# Nanobody substitutions against a clostridial tetratricopeptide repeat protein

The starting design was a 120-residue nanobody that sat against the helices of a tetratricopeptide repeat protein from Clostridia.

Target sequence: MLKKKLRGKSKFLKKMNELMEIYSRNQDTAFAYRELLGLESMIRYEGEQAMFDLNKASLLYDMGRYREAETVLKQIPSINPTFDAMCESLRFKLLEVR

Starting design: QLQLVESGGGLVQPGGSLRLSCEASGFTVSRYIMGWYRQAPGKQRELVAYISPRGITKYADSVKGRFTISRDNAKNTVYLQMNSLRPEDTAIYYCAKLDFRFFGRMYIYWGKGTPVTVSS

Modelled complex:
Amino acid sequence: MLKKKLRGKSKFLKKMNELMEIYSRNQDTAFAYRELLGLESMIRYEGEQAMFDLNKASLLYDMGRYREAETVLKQIPSINPTFDAMCESLRFKLLEVR
Amino acid sequence: QLQLVESGGGLVQPGGSLRLSCEASGFTVSRYIMGWYRQAPGKQRELVAYISPRGITKYADSVKGRFTISRDNAKNTVYLQMNSLRPEDTAIYYCAKLDFRFFGRMYIYWGKGTPVTVSS
């Protein structure tokens, strides 16, 4: 069961940020997706789950797996306006490809 | 060349109204999430409102019910109607284009800003 509020440092977020940096350089979507899934067991908080899901949906979109990306995106709760803007941006990109 | 130009800021009394405009060039506003941010002295820039290509709007809790974001696609312009202004709304207001490019990354393109002062 996920806790509601992150306390202290997050190993999950640290690893995810490192993966995002690697992806920004090599654009290896399949590798990034496999590595991201490997971080799932490190999730402890609702905010980490939301960020994991957004990044999972984004990678699925980049891979052309649009239906799967949409399914994941629908599960993401509203967090704050900035995070919600990222989700809405991806939602629009998914609508353009349908 | 991408450009965002805000206007409509100024000095207004508490309870007053202002309408901010953001004229965009170099891209089509209706294809991106467009937002208004504000930055008070010594504070971090914060999202005030956004409007999505589908017309979905969202607001910071501090401005809900008082501010309205809208878009005129023919003029490639985004607006922020600010009603019932309070001293705490005093800030430089920035138009922004939000461009989600990479997993976990969003690029924000800023306008020059337009100052708003709410003061007796």

Numbering runs sequentially along each chain, not by an antibody scheme. All structures and outcomes were computed, so experiments might show something different.

In CDR1, the binder's R31 formed a salt bridge with target E96, while I33 lay against the same helix. CDR2 gathered around the target's acidic D84 and E88, pairing them with K58 and R54. CDR3 set F100 near target M86 and S89, and F103 among target M20, Y23, N55 and L59. Each trial was compared with the parent, the best design up to that point.

## Trial 1: F100Y

F100Y added a hydroxyl to a ring that touched target S58, M86, S89 and L90. Predicted affinity increased, and the variant became the parent. Y100 gained a hydrogen bond to target S58 and lost contact with M86. This partly polar site may suit a ring with a polar tip, though that bond need not be the reason.

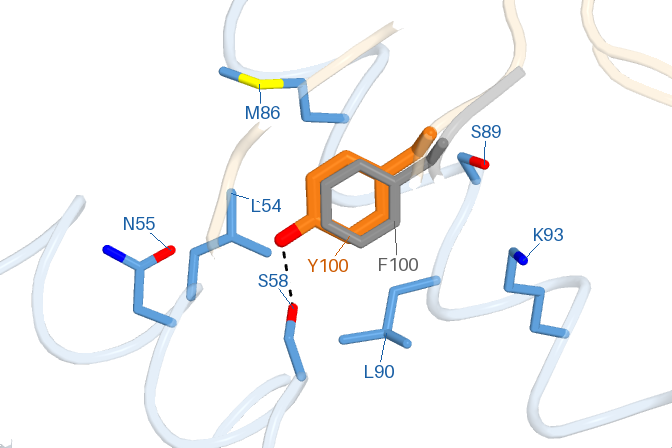
F100Y, with the old side chain gray, the new one orange, and target residues including S58, M86 and S89 blue. The close-ups each come from a single predicted structure, whose polar contacts are dashed; the text counts only contacts that most of the models share.

## Trial 2: I33H

I33H put histidine where isoleucine had rested on target A85, E88 and S89. Predicted affinity fell sharply, and I33 stayed. No reliable complex emerged, but a polar ring may have fitted poorly in the space of a compact aliphatic group.

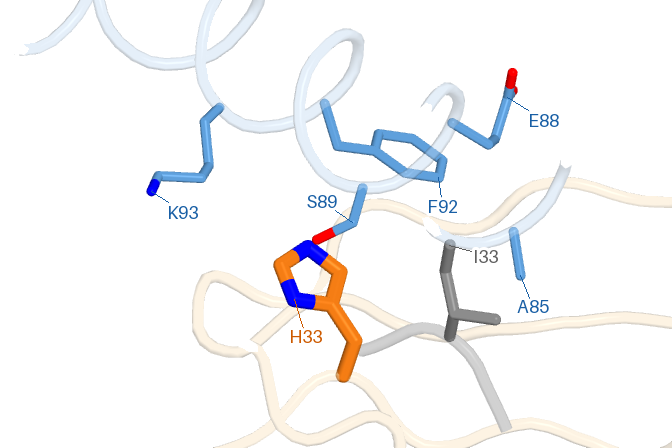
I33H beside target A85, E88 and S89.

## Trial 3: M106L

In CDR3, M106L exchanged the methionine lying against target A85 and M86 for leucine. The variant was predicted to bind more weakly and was set aside. Its placement was uncertain; perhaps branched leucine adapted less well than flexible methionine in this version of the loop.

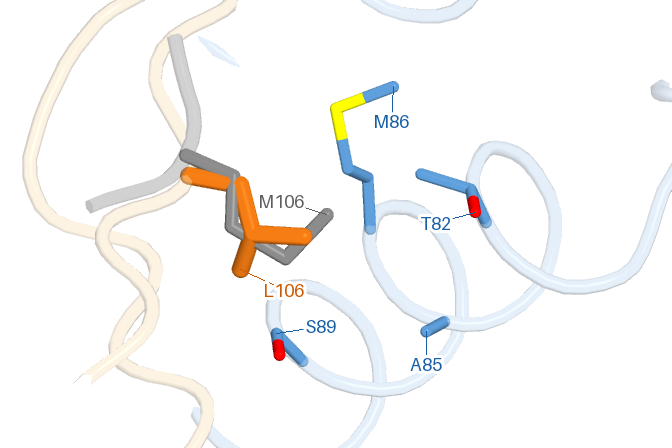
M106L near target T82, A85 and M86.

## Trial 4: Y50H, P53I and F103L

Y50H changed a contact with target D84, A85 and E88, and P53I one with F92. F103L removed the ring lying among target L19, M20, Y23, N55 and L59. Predicted affinity was much lower, and the parent was retained. Without a dependable structure or separate tests, the loss could not be assigned to any one substitution.

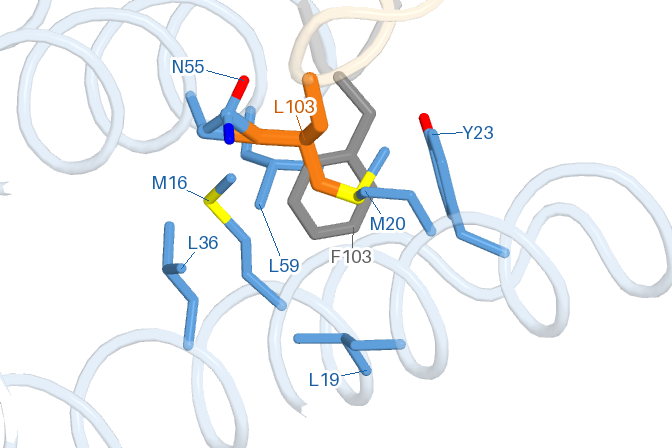
F103L among target L19, M20, Y23 and L59.

## Trial 5: R31H

R31H replaced the arginine paired with target E96. It was predicted to be very harmful and was dropped. The binding geometry was unresolved, but histidine, shorter and mostly neutral, probably could not maintain the salt bridge.

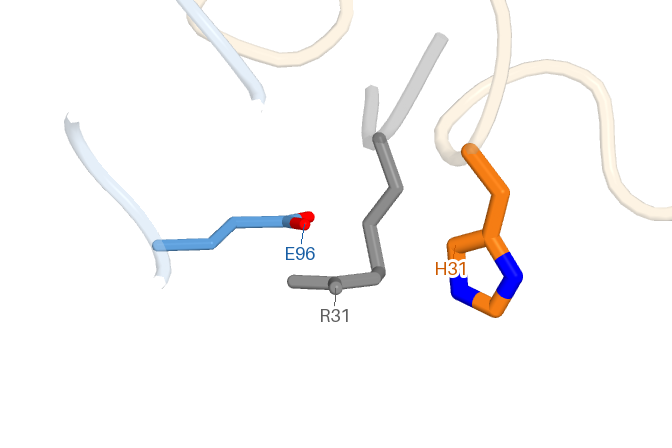
R31H opposite target E96.

## Trial 6: P53F, I56R and F103M

P53F enlarged the residue against target F92, I56R added charge where isoleucine grazed E88, and F103M replaced the ring beside target M20, Y23 and L59. Predicted affinity decreased greatly, so none was kept. The binder could not be placed confidently. As in trial 4, both P53 and F103 had changed, leaving either a possible cause.

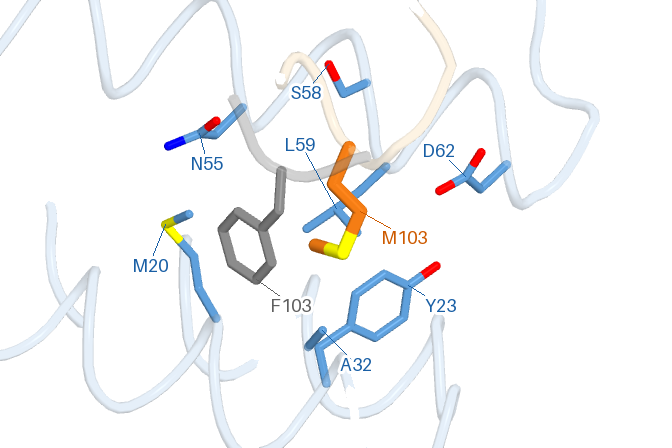
F103M, laid onto the parent's pose, near target M20, Y23 and L59.

## Trial 7: F102G, G104S and M106L

Within CDR3, F102G removed a ring touching target Y23, G104S added a side chain where the backbone hydrogen-bonded to N55, and M106L again altered the contact with A85 and M86. The variant was predicted to bind much more tightly, and all three were carried forward.

G102 only brushed target S58 and K93. S104 kept the backbone bond, added another to target N55 and touched M20, while L106 retained M86. Binder Y50 gained a hydrogen bond to the backbone of target D84, and Y100 lost its S58 bond and L90 contact. Since M106L alone had been unfavorable, the gain probably came from its companions or from a combined reshaping of the loop.

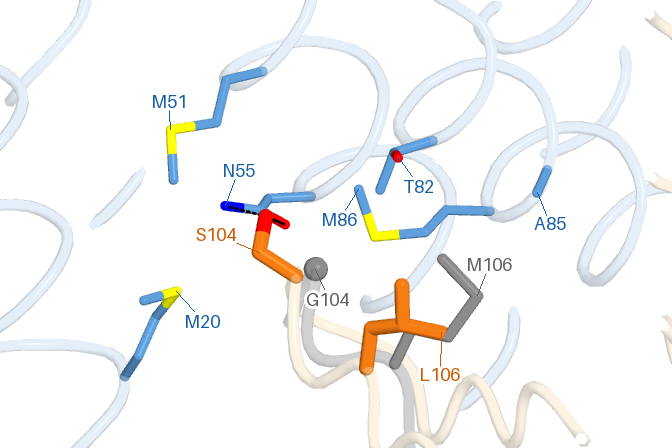
G104S and M106L with target M20, N55, A85 and M86.

## Trial 8: S104G

S104G restored glycine in place of the serine that bonded to target N55 and touched M20. Predicted affinity rose, giving a new parent. G104 made little contact and Y100 lost its backbone bond to target K93, but binder F103 reached target A32 and binder R105 formed a salt bridge with D62. Glycine may have let its neighbors settle better, outweighing the lost bonds. This also pointed to F102G, alone or with M106L, as the source of the previous gain.

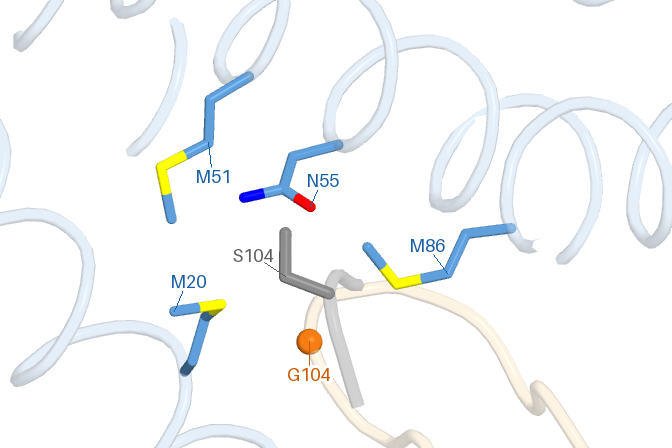
S104G beside target M20, M51 and N55.

## Trial 9: Y50E

Y50E replaced a tyrosine that lay over target D84 and A85 and bonded to the D84 backbone. A large decrease in predicted affinity followed, and Y50 remained. No trustworthy pose was obtained. Glutamate likely sacrificed the ring's packing while bringing negative charge toward an acidic surface.

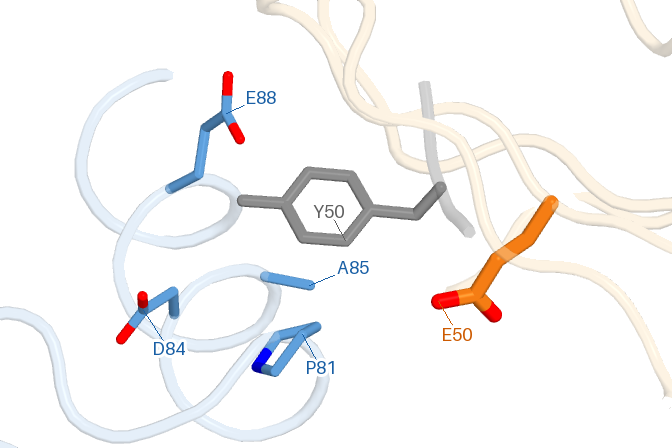
Y50E facing target D84, A85 and E88.

## Trial 10: Y100W

Y100W enlarged the aromatic group now resting on target L54, M86 and S89. Predicted affinity fell steeply, leaving the parent in place. W100 added target S58 and L90 to those contacts, and binder Y50 reached P81, but R105 lost target Y23 and L106 lost M86. The bulkier ring may have gained its contacts at the expense of the surrounding loop.

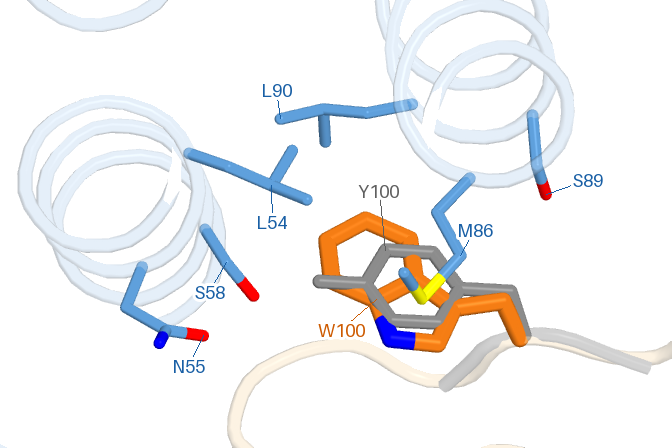
Y100W among target L54, S58, M86, S89 and L90.

## Trial 11: Y100F

Y100F removed the hydroxyl from that same tyrosine against target L54, M86 and S89. The variant was predicted to bind far more weakly and was discarded. F100 touched the same residues, and the parent already lacked the S58 hydrogen bond, so the contacts did not explain the preference for tyrosine.

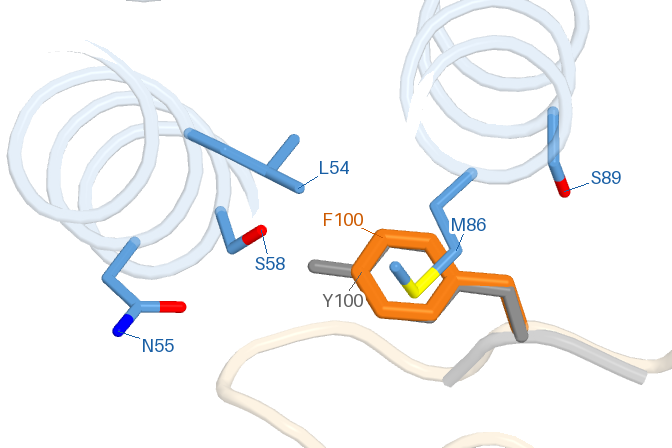
Y100F with target L54, S58, M86 and S89.

## Trial 12: I108V

I108V shortened a CDR3 residue that had no persistent contact with the target. The substitution was predicted to be harmless but brought no gain, so I108 stayed. Valine also remained clear of the interface, which probably explained the indifference.

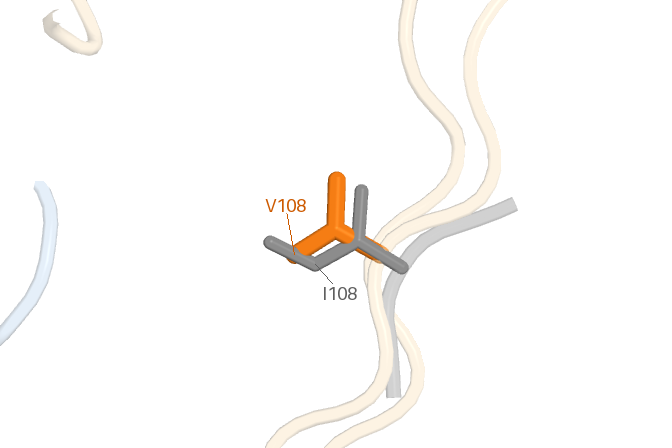
I108V, with no target residue near enough to draw.

## Trial 13: I33W

I33W introduced a large ring where isoleucine met target E88 and S89. Predicted affinity was far lower, and the parent stood. W33 kept both contacts and binder R54 gained one with target F92, but R31 lost its salt bridge to target E96 and S52 lost its hold on E88. Tryptophan probably displaced these neighbors; with I33H, this suggested a site suited to a compact aliphatic side chain.

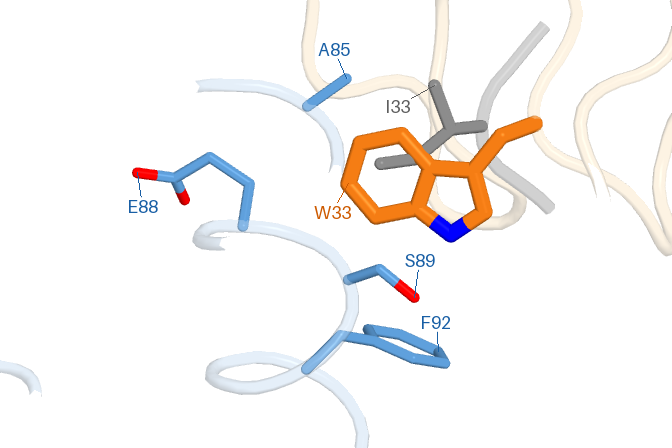
I33W against target E88, S89 and F92.

## Trial 14: I56K

I56K placed a positive charge where isoleucine touched target E88. Predicted affinity was essentially unchanged, and the substitution was not carried forward. K56 leaned on E88 without forming a salt bridge, perhaps because binder R54 already supplied that pairing.

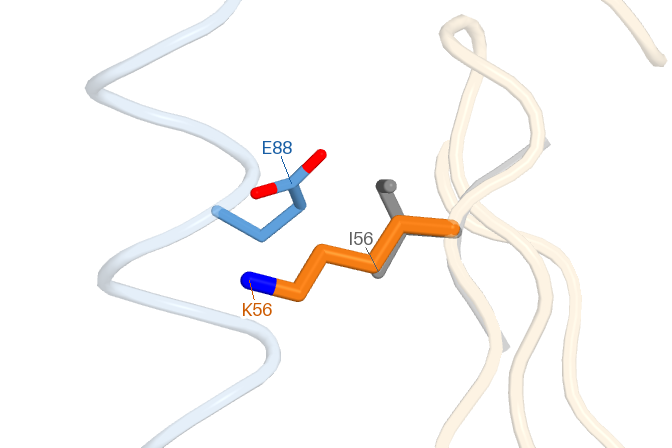
I56K next to target E88.

## Trial 15: I56N, G102L and R105Y

I56N altered the contact with target E88, and G102L added bulk where glycine skimmed S58. R105Y replaced the arginine that lay on target Y23 and paired with D62. Together they were predicted to be very harmful, and none was retained. The complex was too uncertain to read. Crowding at 102 and loss of the salt bridge were plausible causes, but neither was isolated.

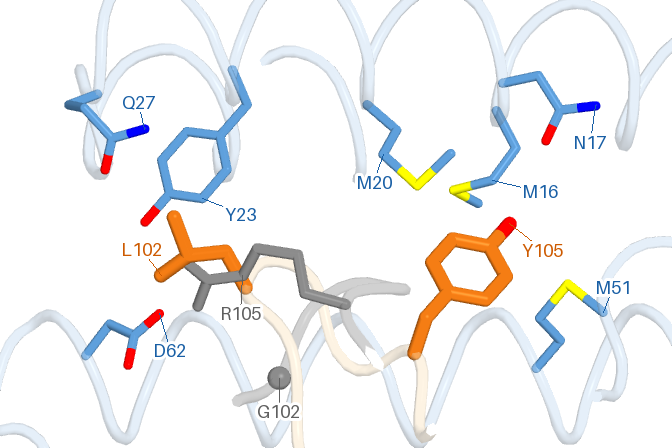
R105Y and G102L near target M20, Y23 and D62.

## Trial 16: S52R, K58T and G102S

S52R replaced a hydrogen-bond partner of target E88, K58T removed the lysine paired with D84, and G102S changed the glycine close to target S58. Predicted affinity decreased markedly, and the parent was kept. No convincing arrangement was found. Disrupting CDR2's polar contacts could have contributed, but that effect was inseparable from the CDR3 change.

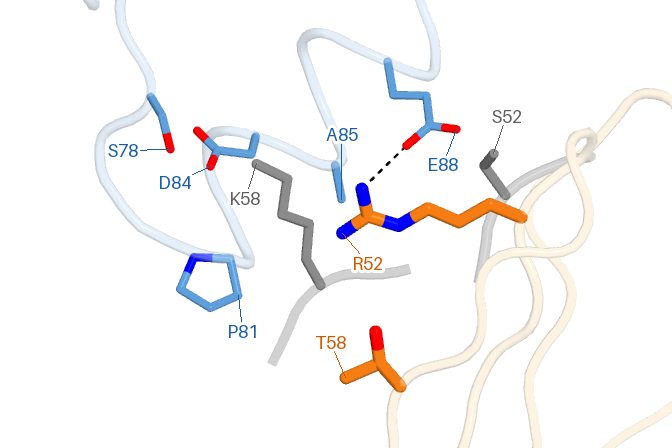
S52R and K58T opposite target S78, D84 and E88.

## Trial 17: G102S

G102S alone added a small side chain to the glycine that lightly touched target S58. Predicted affinity fell substantially, so G102 remained. S102 only grazed target Y23 and D62. Binder Y100 regained its S58 bond and L90 contact, but F103 lost target M16, A32 and its backbone bond to S58. Glycine probably allowed a loop shape that seated F103 more fully, consistent with the poorer designs carrying phenylalanine or leucine at 102.

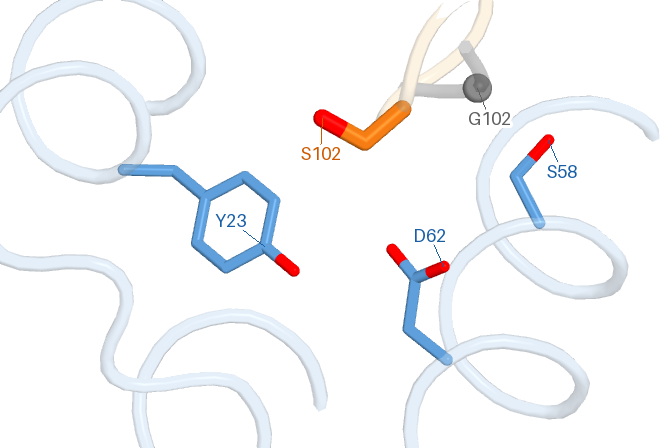
G102S near target Y23, S58 and D62.

## The resulting design

The best design came from trial 8. It carried F100Y, F102G and M106L, had a confidently modelled interface, and was predicted to bind much more tightly than the starting nanobody.

Final sequence: QLQLVESGGGLVQPGGSLRLSCEASGFTVSRYIMGWYRQAPGKQRELVAYISPRGITKYADSVKGRFTISRDNAKNTVYLQMNSLRPEDTAIYYCAKLDYRGFGRLYIYWGKGTPVTVSS

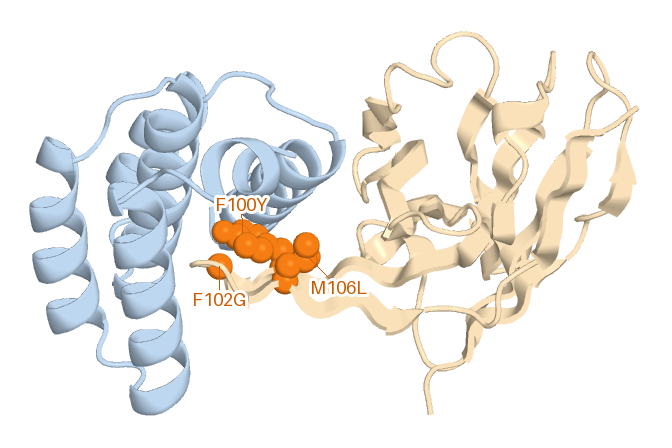
The whole final complex, with the target pale blue, the binder pale orange and the side chains that differ from the start as orange spheres.

## What this target wants from a binder

The predictions favored a CDR3 that seated F103 in the largely hydrophobic patch around target M16, L19, M20, Y23, A32 and L59, although F103 was never varied alone. Glycine was preferred to serine on both sides, at 102 and 104, apparently for the loop shape it allowed. Position 100 favored tyrosine over both phenylalanine and tryptophan. Leucine at 106 touched target M86 but showed no benefit of its own.

Along the acidic helix, the favored design paired binder R31, R54 and K58 with target E96, E88 and D84, respectively; elsewhere, R105 met target D62. Of these, only R31 was tested alone. Compact I33, aromatic Y50 and hydrogen-bonding S52 supported the same helix contact, with P53 against target F92. Lysine at 56 and valine at 108 were tolerated.

The predictions argued against rings at 33, negative charge at 50, histidine at 31 and side chains at 102. An added contact was no guarantee of higher predicted affinity, especially when neighboring residues lost theirs.